# Designing a nanobody against a Chryseobacterium TonB C-terminal domain-containing protein

Target, a TonB C-terminal domain-containing protein from Chryseobacterium: MKALFLSLFCLISSFCFSQQKEEFRLVKNYYNQHRSMLSTEFKKKFDLESDSFRKASIKVDFTLFMKKMDSIENVSMIAALLKVRNTEDLQSLKSPKSLSEITTEKPFVFEKSADYPGGFNTLRQEVANLFYTDGVYTEAKTVKTDVAFIVEKDGSISNVHAQGNNFTFNRQAEIALYSISEKFSPAIIKGETVRHQLTLPLTLTIED

Starting nanobody binder, numbered sequentially along the chain: EVQLVESGGGLVQAGGSLRLSCVASGIIGMPLRMAWYRQPPGNERDWVATIEDRFIFFADSVKGRFTVSRDNAKNTLYLQMNSLEPEDTATYYCWDKKFNIWGQGTLVTVSS

The predicted pose of the binder on its target:
């Protein structure tokens, strides 16, 4: 009986860990731990220092180290994006008919569209808050992309592709969308959950 | 302790303008990632804009009408609201991502 309960627990855990966005979550958690440790050490150093010039120097050093850590994290996020892409491409080769099973049915209107907790404004807000803007190279004052993605039957997302003119903005938008914290509620046709492609338009404004 | 204090809310007629301020205190570095949110009466809190350095994302409902700026010497984030509409009526909050801290809010009322 204990072996059966352990097997069920392992199956539940394996299902939770099968999501491809776990690659991005692991990177974020790793660097958040290091940021927390670094913040604690700089706060101790700052609080113990009595000289105003040395306090200012500690602030400058803290800012520099945090910016460097953000840059290193982003390199790891790019690596995670490449890994997720390769995994999705391999899955497409192994299961080429996953979309075709839906398209041979008669035309349908969705009973429910796929939806994010709090709606698309909440989704856009979360993407904006996760976004690594220093990874975007542009001379323009406005950069736009449309990020296409699939909401899977379990509410996870896959096949995230940004379709804008700015290469670096597209990559950062894809990373940010993969890094969201919540699952979607999936689309429903005739009482069945279905895979549904959505598009998230993003606009970055650059102020002087 | 890190604190955010909003100010500049008030009553304004539709088509008018208002400038909100958010002063950050008690931090050892400049807040790099901040946002504006708003909560309409009887509704959930809505995202307005996120700023990191000079890079800004806006919600669709305010794009082109609102701007965001920062004065690092004063540790102050600004929200300039132009062409105000009655649906912009809300309590406006600033938020700091690093510490996950909210201000107390400032009420903006836009009359028709």

Every structure and binding outcome described here was computed, not measured.

## 1. Positions 56 and 58

The starting design was the first template, meaning the best design so far. Two CDR2 mutations were made: isoleucine 56 to tryptophan and phenylalanine 58 to asparagine. Ile56 had formed a backbone-to-backbone hydrogen bond with target Thr205 and packed against Glu207, while Phe58 had grazed target Arg124 and Thr205.

If tested, this variant would be expected to fall far behind the template. No reliable binding pose emerged, and both mutations were dropped. Added bulk at 56 or the lost ring at 58 could have been responsible.

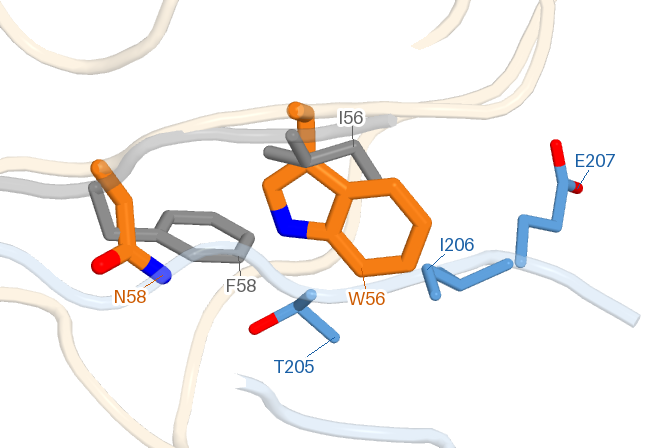
Isoleucine 56 to tryptophan and phenylalanine 58 to asparagine near target Thr205, Ile206 and Glu207, with old side chains gray, new ones orange and target residues blue. The close-ups each come from a single predicted structure, whose polar contacts are dashed; only those that persist from model to model count as bonds in the text.

## 2. Position 27

In CDR1, isoleucine 27 was changed to methionine. Ile27 had only brushed target Lys59.

The prediction read as no real difference in affinity, and the template stood. Met27 made no lasting contact, suggesting that this position contributed little.

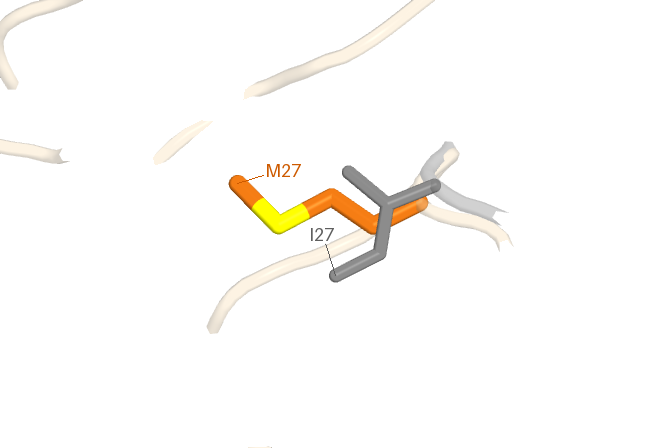
Isoleucine 27 to methionine, with the old binder laid onto the new pose and no target residue close enough to draw.

## 3. Positions 28 and 57

This variant combined isoleucine 28 to leucine with phenylalanine 57 to tyrosine. Ile28, in CDR1, had rested against target Phe46. Phe57 had sat among target Ala128, Phe131, Phe169, Thr203 and Leu204, where helices meet a strand.

The computed verdict was a severely impaired binder. It could not be placed with confidence and was discarded. A tyrosine hydroxyl may be costly in such nonpolar surroundings, but the mutations were not separated.

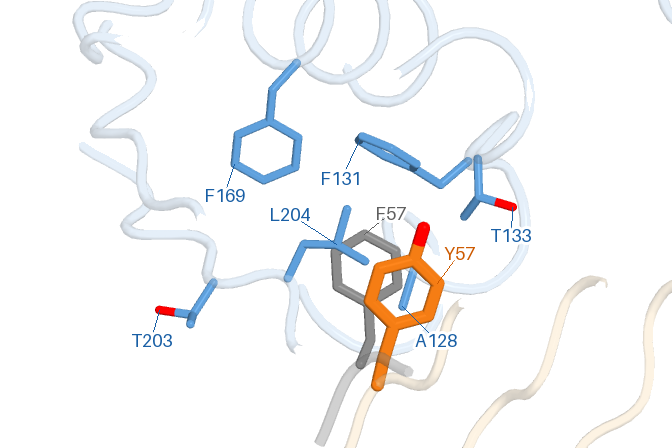
Phenylalanine 57 to tyrosine among target Ala128, Phe131, Phe169 and Leu204.

## 4. Position 50

Threonine 50, in CDR2, was changed to serine. Thr50 had hydrogen-bonded to Asn129 on a target helix.

The modelled interaction suffered greatly, so threonine stayed. The variant had no dependable pose. Serine keeps the hydroxyl and lacks only a methyl group, so the contacts did not explain a loss this large.

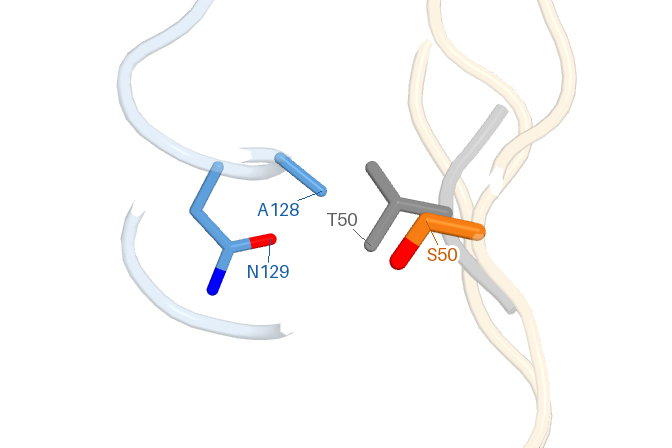
Threonine 50 to serine beside target Ala128 and Asn129.

## 5. Position 55

Phenylalanine 55, in CDR2, was changed to isoleucine. Its ring had packed against target Thr133, Leu204 and Ile206.

In a test, this variant would be expected to trail the template badly. No convincing pose was found, and the template was kept. Isoleucine is also hydrophobic, so the ring's size and flat shape probably mattered.

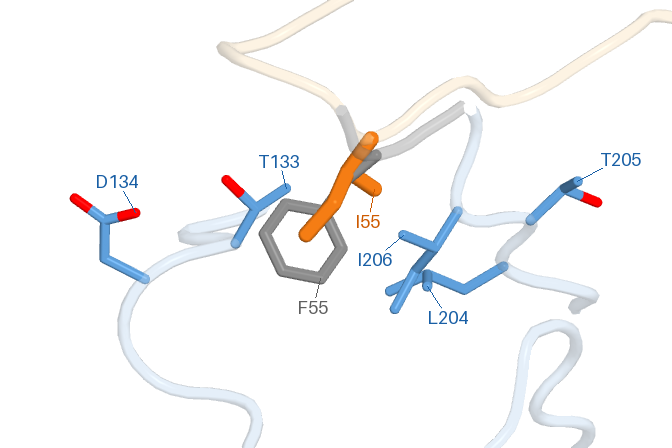
Phenylalanine 55 to isoleucine near target Thr133, Leu204 and Ile206.

## 6. Positions 28 and 58

Isoleucine 28 to threonine was paired with phenylalanine 58 to tyrosine. Ile28 had leaned on target Phe46, and Phe58 had lightly touched target Arg124 and Thr205.

The prediction pointed to a probable gain in affinity, and this variant became the template. Thr28 held no steady contact, while Tyr58 packed against target Thr205. Closer packing on the strand was a plausible cause, although neither mutation could be credited alone.

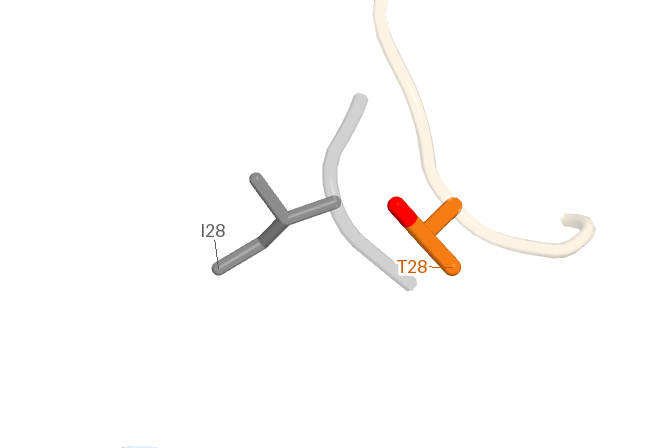
Isoleucine 28 to threonine, with the old binder laid onto the new pose and no target residue within drawing range.

## 7. Position 56

Isoleucine 56 was changed to valine. Ile56 had paired its backbone with target Thr205 and packed against Glu207.

The computed verdict was an improved binder, and Val56 was carried forward. It preserved both contacts, and the binder's Tyr58 gained a hydrogen bond to target Glu207. The shorter side chain may have left room for those two residues to meet.

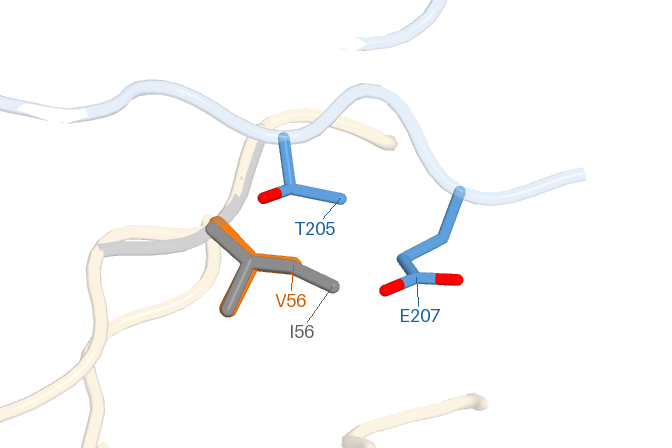
Isoleucine 56 to valine beside target Thr205 and Glu207.

## 8. Position 50

Threonine 50 to serine was made again, now in the updated template. Here Thr50 had packed on target Ala128 as well as hydrogen-bonding to Asn129.

The modelled interaction was essentially unaffected, and threonine was retained. Ser50 only skimmed those two residues. The contrast with variant 4 suggested that the updated interface could better absorb the loss of these contacts.

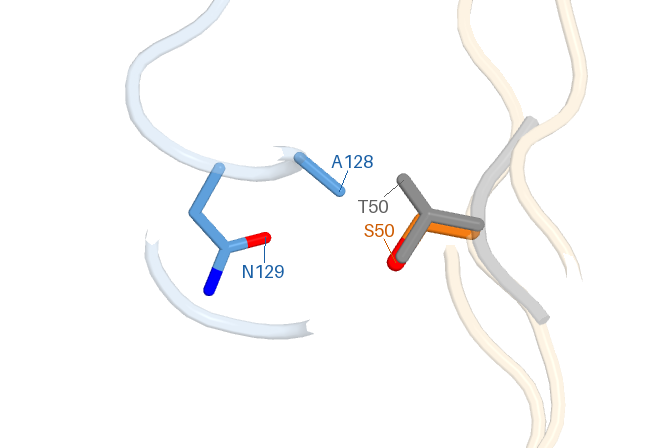
Threonine 50 to serine next to target Ala128 and Asn129.

## 9. Positions 55 and 97

Phenylalanine 55 to isoleucine was combined with lysine 97 to tryptophan. Phe55 had covered target Thr133, Leu204 and Ile206. Lys97, in CDR3, had hydrogen-bonded to the backbone of target Asn129.

If tested, this variant would be expected to finish well behind the template, and it was set aside. Ile55 no longer reached Ile206, and Trp97 packed on Asn129 without the hydrogen bond. The binder's Arg33 also lost its bond to the backbone of target Ala128. Given variant 5, Ile55 was a likely contributor.

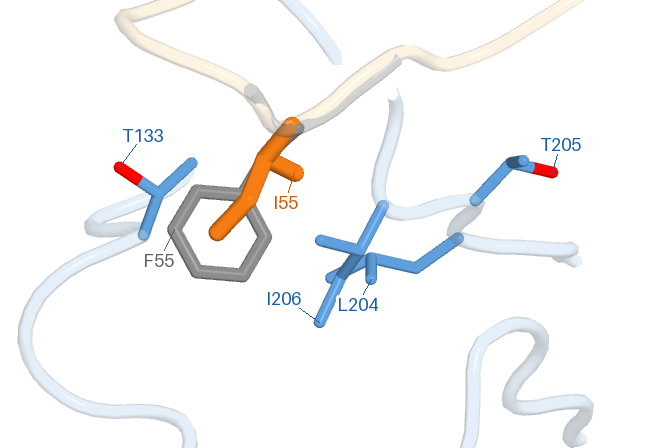
Phenylalanine 55 to isoleucine against target Thr133, Leu204 and Ile206.

## 10. Positions 33 and 57

The mutations were arginine 33 to alanine and phenylalanine 57 to tryptophan. Arg33, in CDR1, had hydrogen-bonded to the backbone of target Ala128, Asn129 and Phe131 and packed on Asn129. Phe57 had occupied the pocket around target Phe131 and Phe169.

The prediction indicated a probable loss in affinity, and neither mutation was kept. Ala33 had no steady contact, while Trp57 kept the pocket contacts and added target Leu202. The binder's Trp47, Thr50 and Glu52 lost their contacts with target Ala128, Asn129 and Thr133, respectively. Either mutation might have loosened the hold on this helical region.

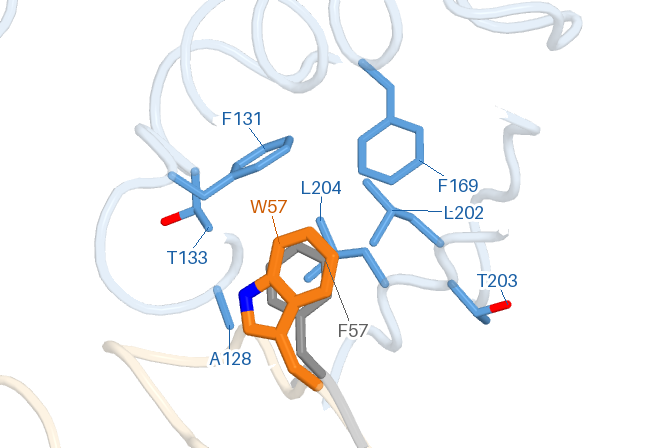
Phenylalanine 57 to tryptophan among target Phe131, Phe169, Leu202 and Leu204.

## 11. Position 57

Phenylalanine 57 was changed to isoleucine. The ring had contacted target Ala128, Phe131, Phe169, Thr203 and Leu204.

The computed verdict was a much weaker binder, so phenylalanine remained. Ile57 reached only Ala128 and Leu204. Elsewhere, the binder's Asp46 lost a hydrogen bond to target Asn121, and its Arg54 stopped packing on target Glu207. Isoleucine probably underfilled the pocket, leaving the target's aromatic rings without a partner.

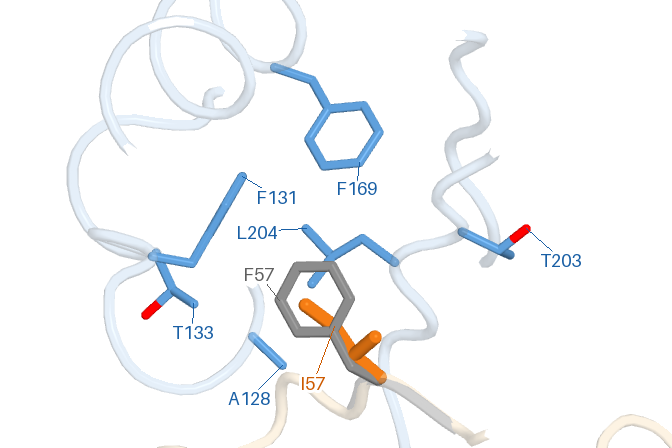
Phenylalanine 57 to isoleucine near target Ala128, Phe131, Phe169 and Leu204.

## 12. Positions 58 and 97

Tyrosine 58 to histidine came with lysine 97 to serine. Tyr58 had hydrogen-bonded to target Glu207, and Lys97 to the backbone of target Asn129.

The modelled interaction suffered heavily, and the template stood. His58 merely grazed target Arg124 and Thr205, and Ser97 made no stable contact. Both replacements were probably too short to make the old bonds, though their shares of the loss were unknown.

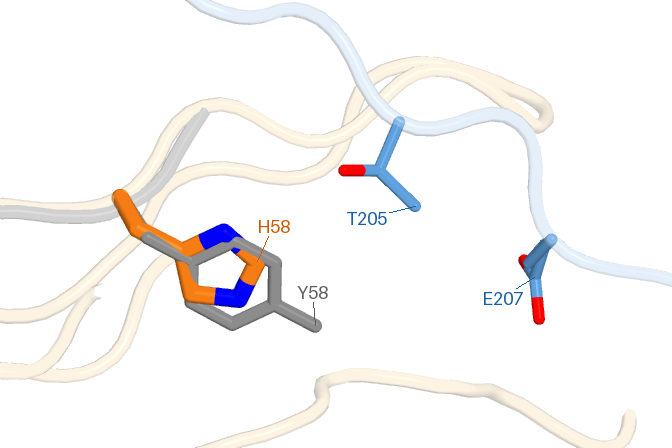
Tyrosine 58 to histidine near target Thr205 and Glu207.

## 13. Position 58

Tyrosine 58 was changed to glycine, removing the side chain that had bonded to target Glu207.

This variant would be expected to test far below the template, and it was not kept. Gly58 only brushed target Arg124. The binder's Phe57 lost contact with target Thr203, and its Lys63 came near the like-charged target Lys144. Tyrosine seemed both to supply a hydrogen bond and to steady the surrounding loop.

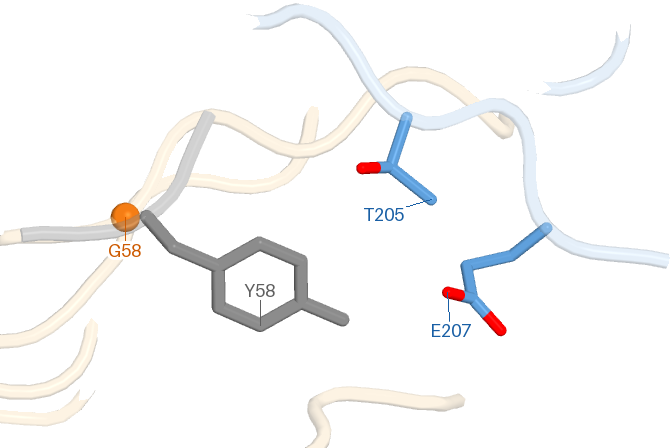
Tyrosine 58 to glycine near target Thr205 and Glu207.

## 14. Positions 55 and 56

Phenylalanine 55 to histidine was paired with valine 56 to threonine. Phe55 had packed on target Thr133, Leu204 and Ile206. Val56 had bonded to the backbone of target Thr205 and rested on Glu207.

The prediction read as a large drop in affinity. No trustworthy pose emerged, and both mutations were dropped. Each added polarity, which may have been especially costly at 55, facing nonpolar target side chains.

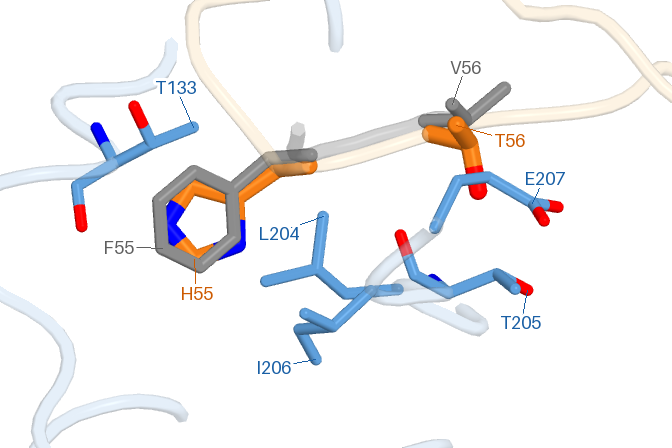
Phenylalanine 55 to histidine and valine 56 to threonine, laid onto the earlier design's pose near target Thr133 and Leu204 through Glu207.

## 15. Position 56

Valine 56 was changed to alanine. Its backbone had paired with target Thr205, and its side chain had touched Glu207.

The computed verdict was a roughly equivalent binder, and valine stayed. Ala56 kept the backbone bond but lost the packing. This position apparently worked mainly through its backbone, so a small side chain sufficed.

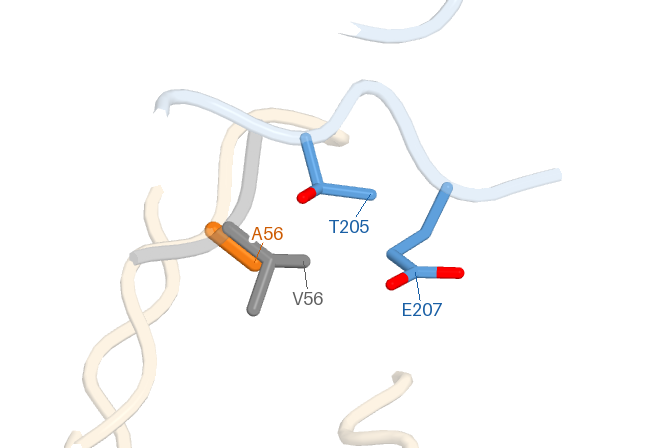
Valine 56 to alanine beside target Thr205 and Glu207.

## 16. Positions 57 and 58

This variant joined phenylalanine 57 to tryptophan with tyrosine 58 to leucine. Phe57 had filled the target's nonpolar pocket, and Tyr58 had hydrogen-bonded to target Glu207.

The modelled interaction suffered badly, leaving the template unchanged. Trp57 kept the pocket contacts and added target Thr133, but Leu58 found no steady partner. As in variant 10, the binder's Trp47 lost contact with target Ala128, hinting that the larger ring shifted the fit. Losing tyrosine probably also hurt.

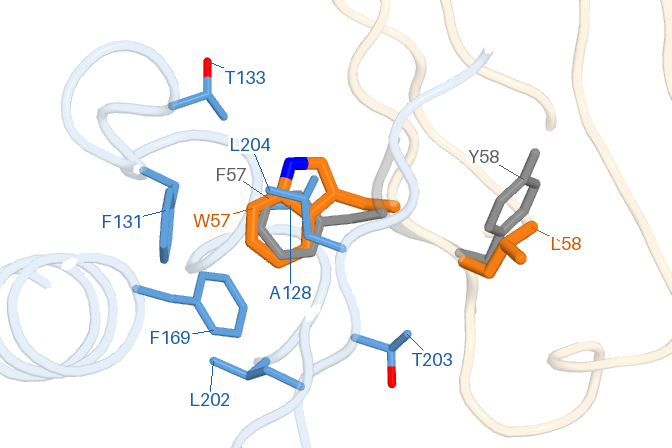
Phenylalanine 57 to tryptophan and tyrosine 58 to leucine near target Ala128, Phe131, Phe169 and Thr205.

## 17. Position 59

Alanine 59, in CDR2, was changed to valine. Ala59 had just touched Asn121 on a target helix.

If tested, this variant would be expected to come out behind the template, so alanine was retained. Val59 made no lasting contact, and the binder's Asp46 lost its hydrogen bond to target Asn121. The branched side chain may have disturbed the local fit.

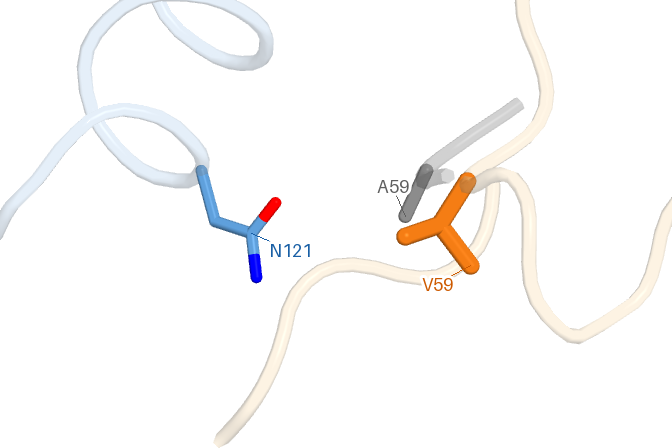
Alanine 59 to valine near target Asn121.

## 18. Position 33

Arginine 33 was changed to lysine. Arg33 had packed on target Asn129 and hydrogen-bonded to the backbone of Ala128, Asn129 and Phe131.

The prediction suggested a probable gain in affinity, and this variant became the template. Lys33 made the same contacts, so they did not explain the gain. Its compact charged tip may have fitted better among the backbone carbonyls at the helix's end.

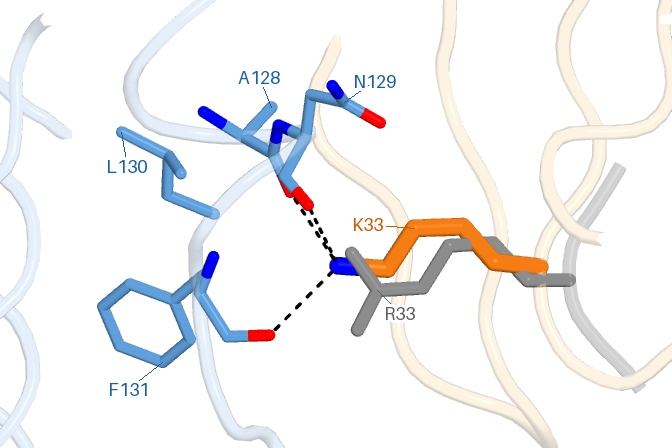
Arginine 33 to lysine beside target Ala128, Asn129, Leu130 and Phe131.

## What the predictions favored

The best design overall was variant 18: EVQLVESGGGLVQAGGSLRLSCVASGITGMPLKMAWYRQPPGNERDWVATIEDRFVFYADSVKGRFTVSRDNAKNTLYLQMNSLEPEDTATYYCWDKKFNIWGQGTLVTVSS

It carried isoleucine 28 to threonine, arginine 33 to lysine, isoleucine 56 to valine and phenylalanine 58 to tyrosine. It had a confidently modelled interface and was predicted to bind far better than the starting design.

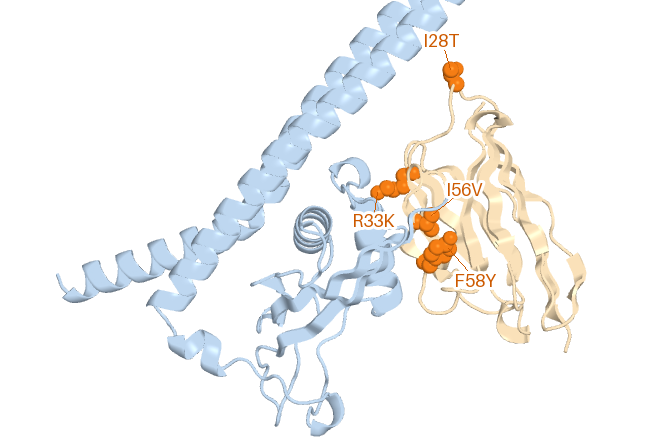
The final complex, with the target pale blue, the binder pale orange and side chains differing from the start as orange spheres.

The predictions favored an interface centred on CDR2. Phenylalanine suited binder position 55, against target Thr133, Leu204 and Ile206, and position 57, in the pocket lined by target Phe131 and Phe169. Position 56 did best with valine or alanine, its backbone paired with target Thr205. Position 58 favored tyrosine, which packed on Thr205 and hydrogen-bonded to Glu207.

Along the target's helical surface, the predictions favored lysine at binder position 33 to meet exposed backbone. Lys97 bonded nearby, though it was never mutated alone. The binder's Tyr37 and Trp47 packed on the helix, its Asp46 and Glu52 bonded to target Asn121 and Thr133, and its Asp60 formed a salt bridge with target Arg124, but none of these was varied. Thr28 bonded to target Lys59 in the final model, with its own contribution unknown.

The predictions argued against isoleucine at binder positions 55 or 57, glycine at 58 and valine at 59, while serine at 50 was tolerated only in a later template. Tryptophan at 56, histidine at 55, larger rings at 57 and the other replacements at 58 and 97 appeared only in pairs predicted to bind worse, which made them suspect without establishing individual blame.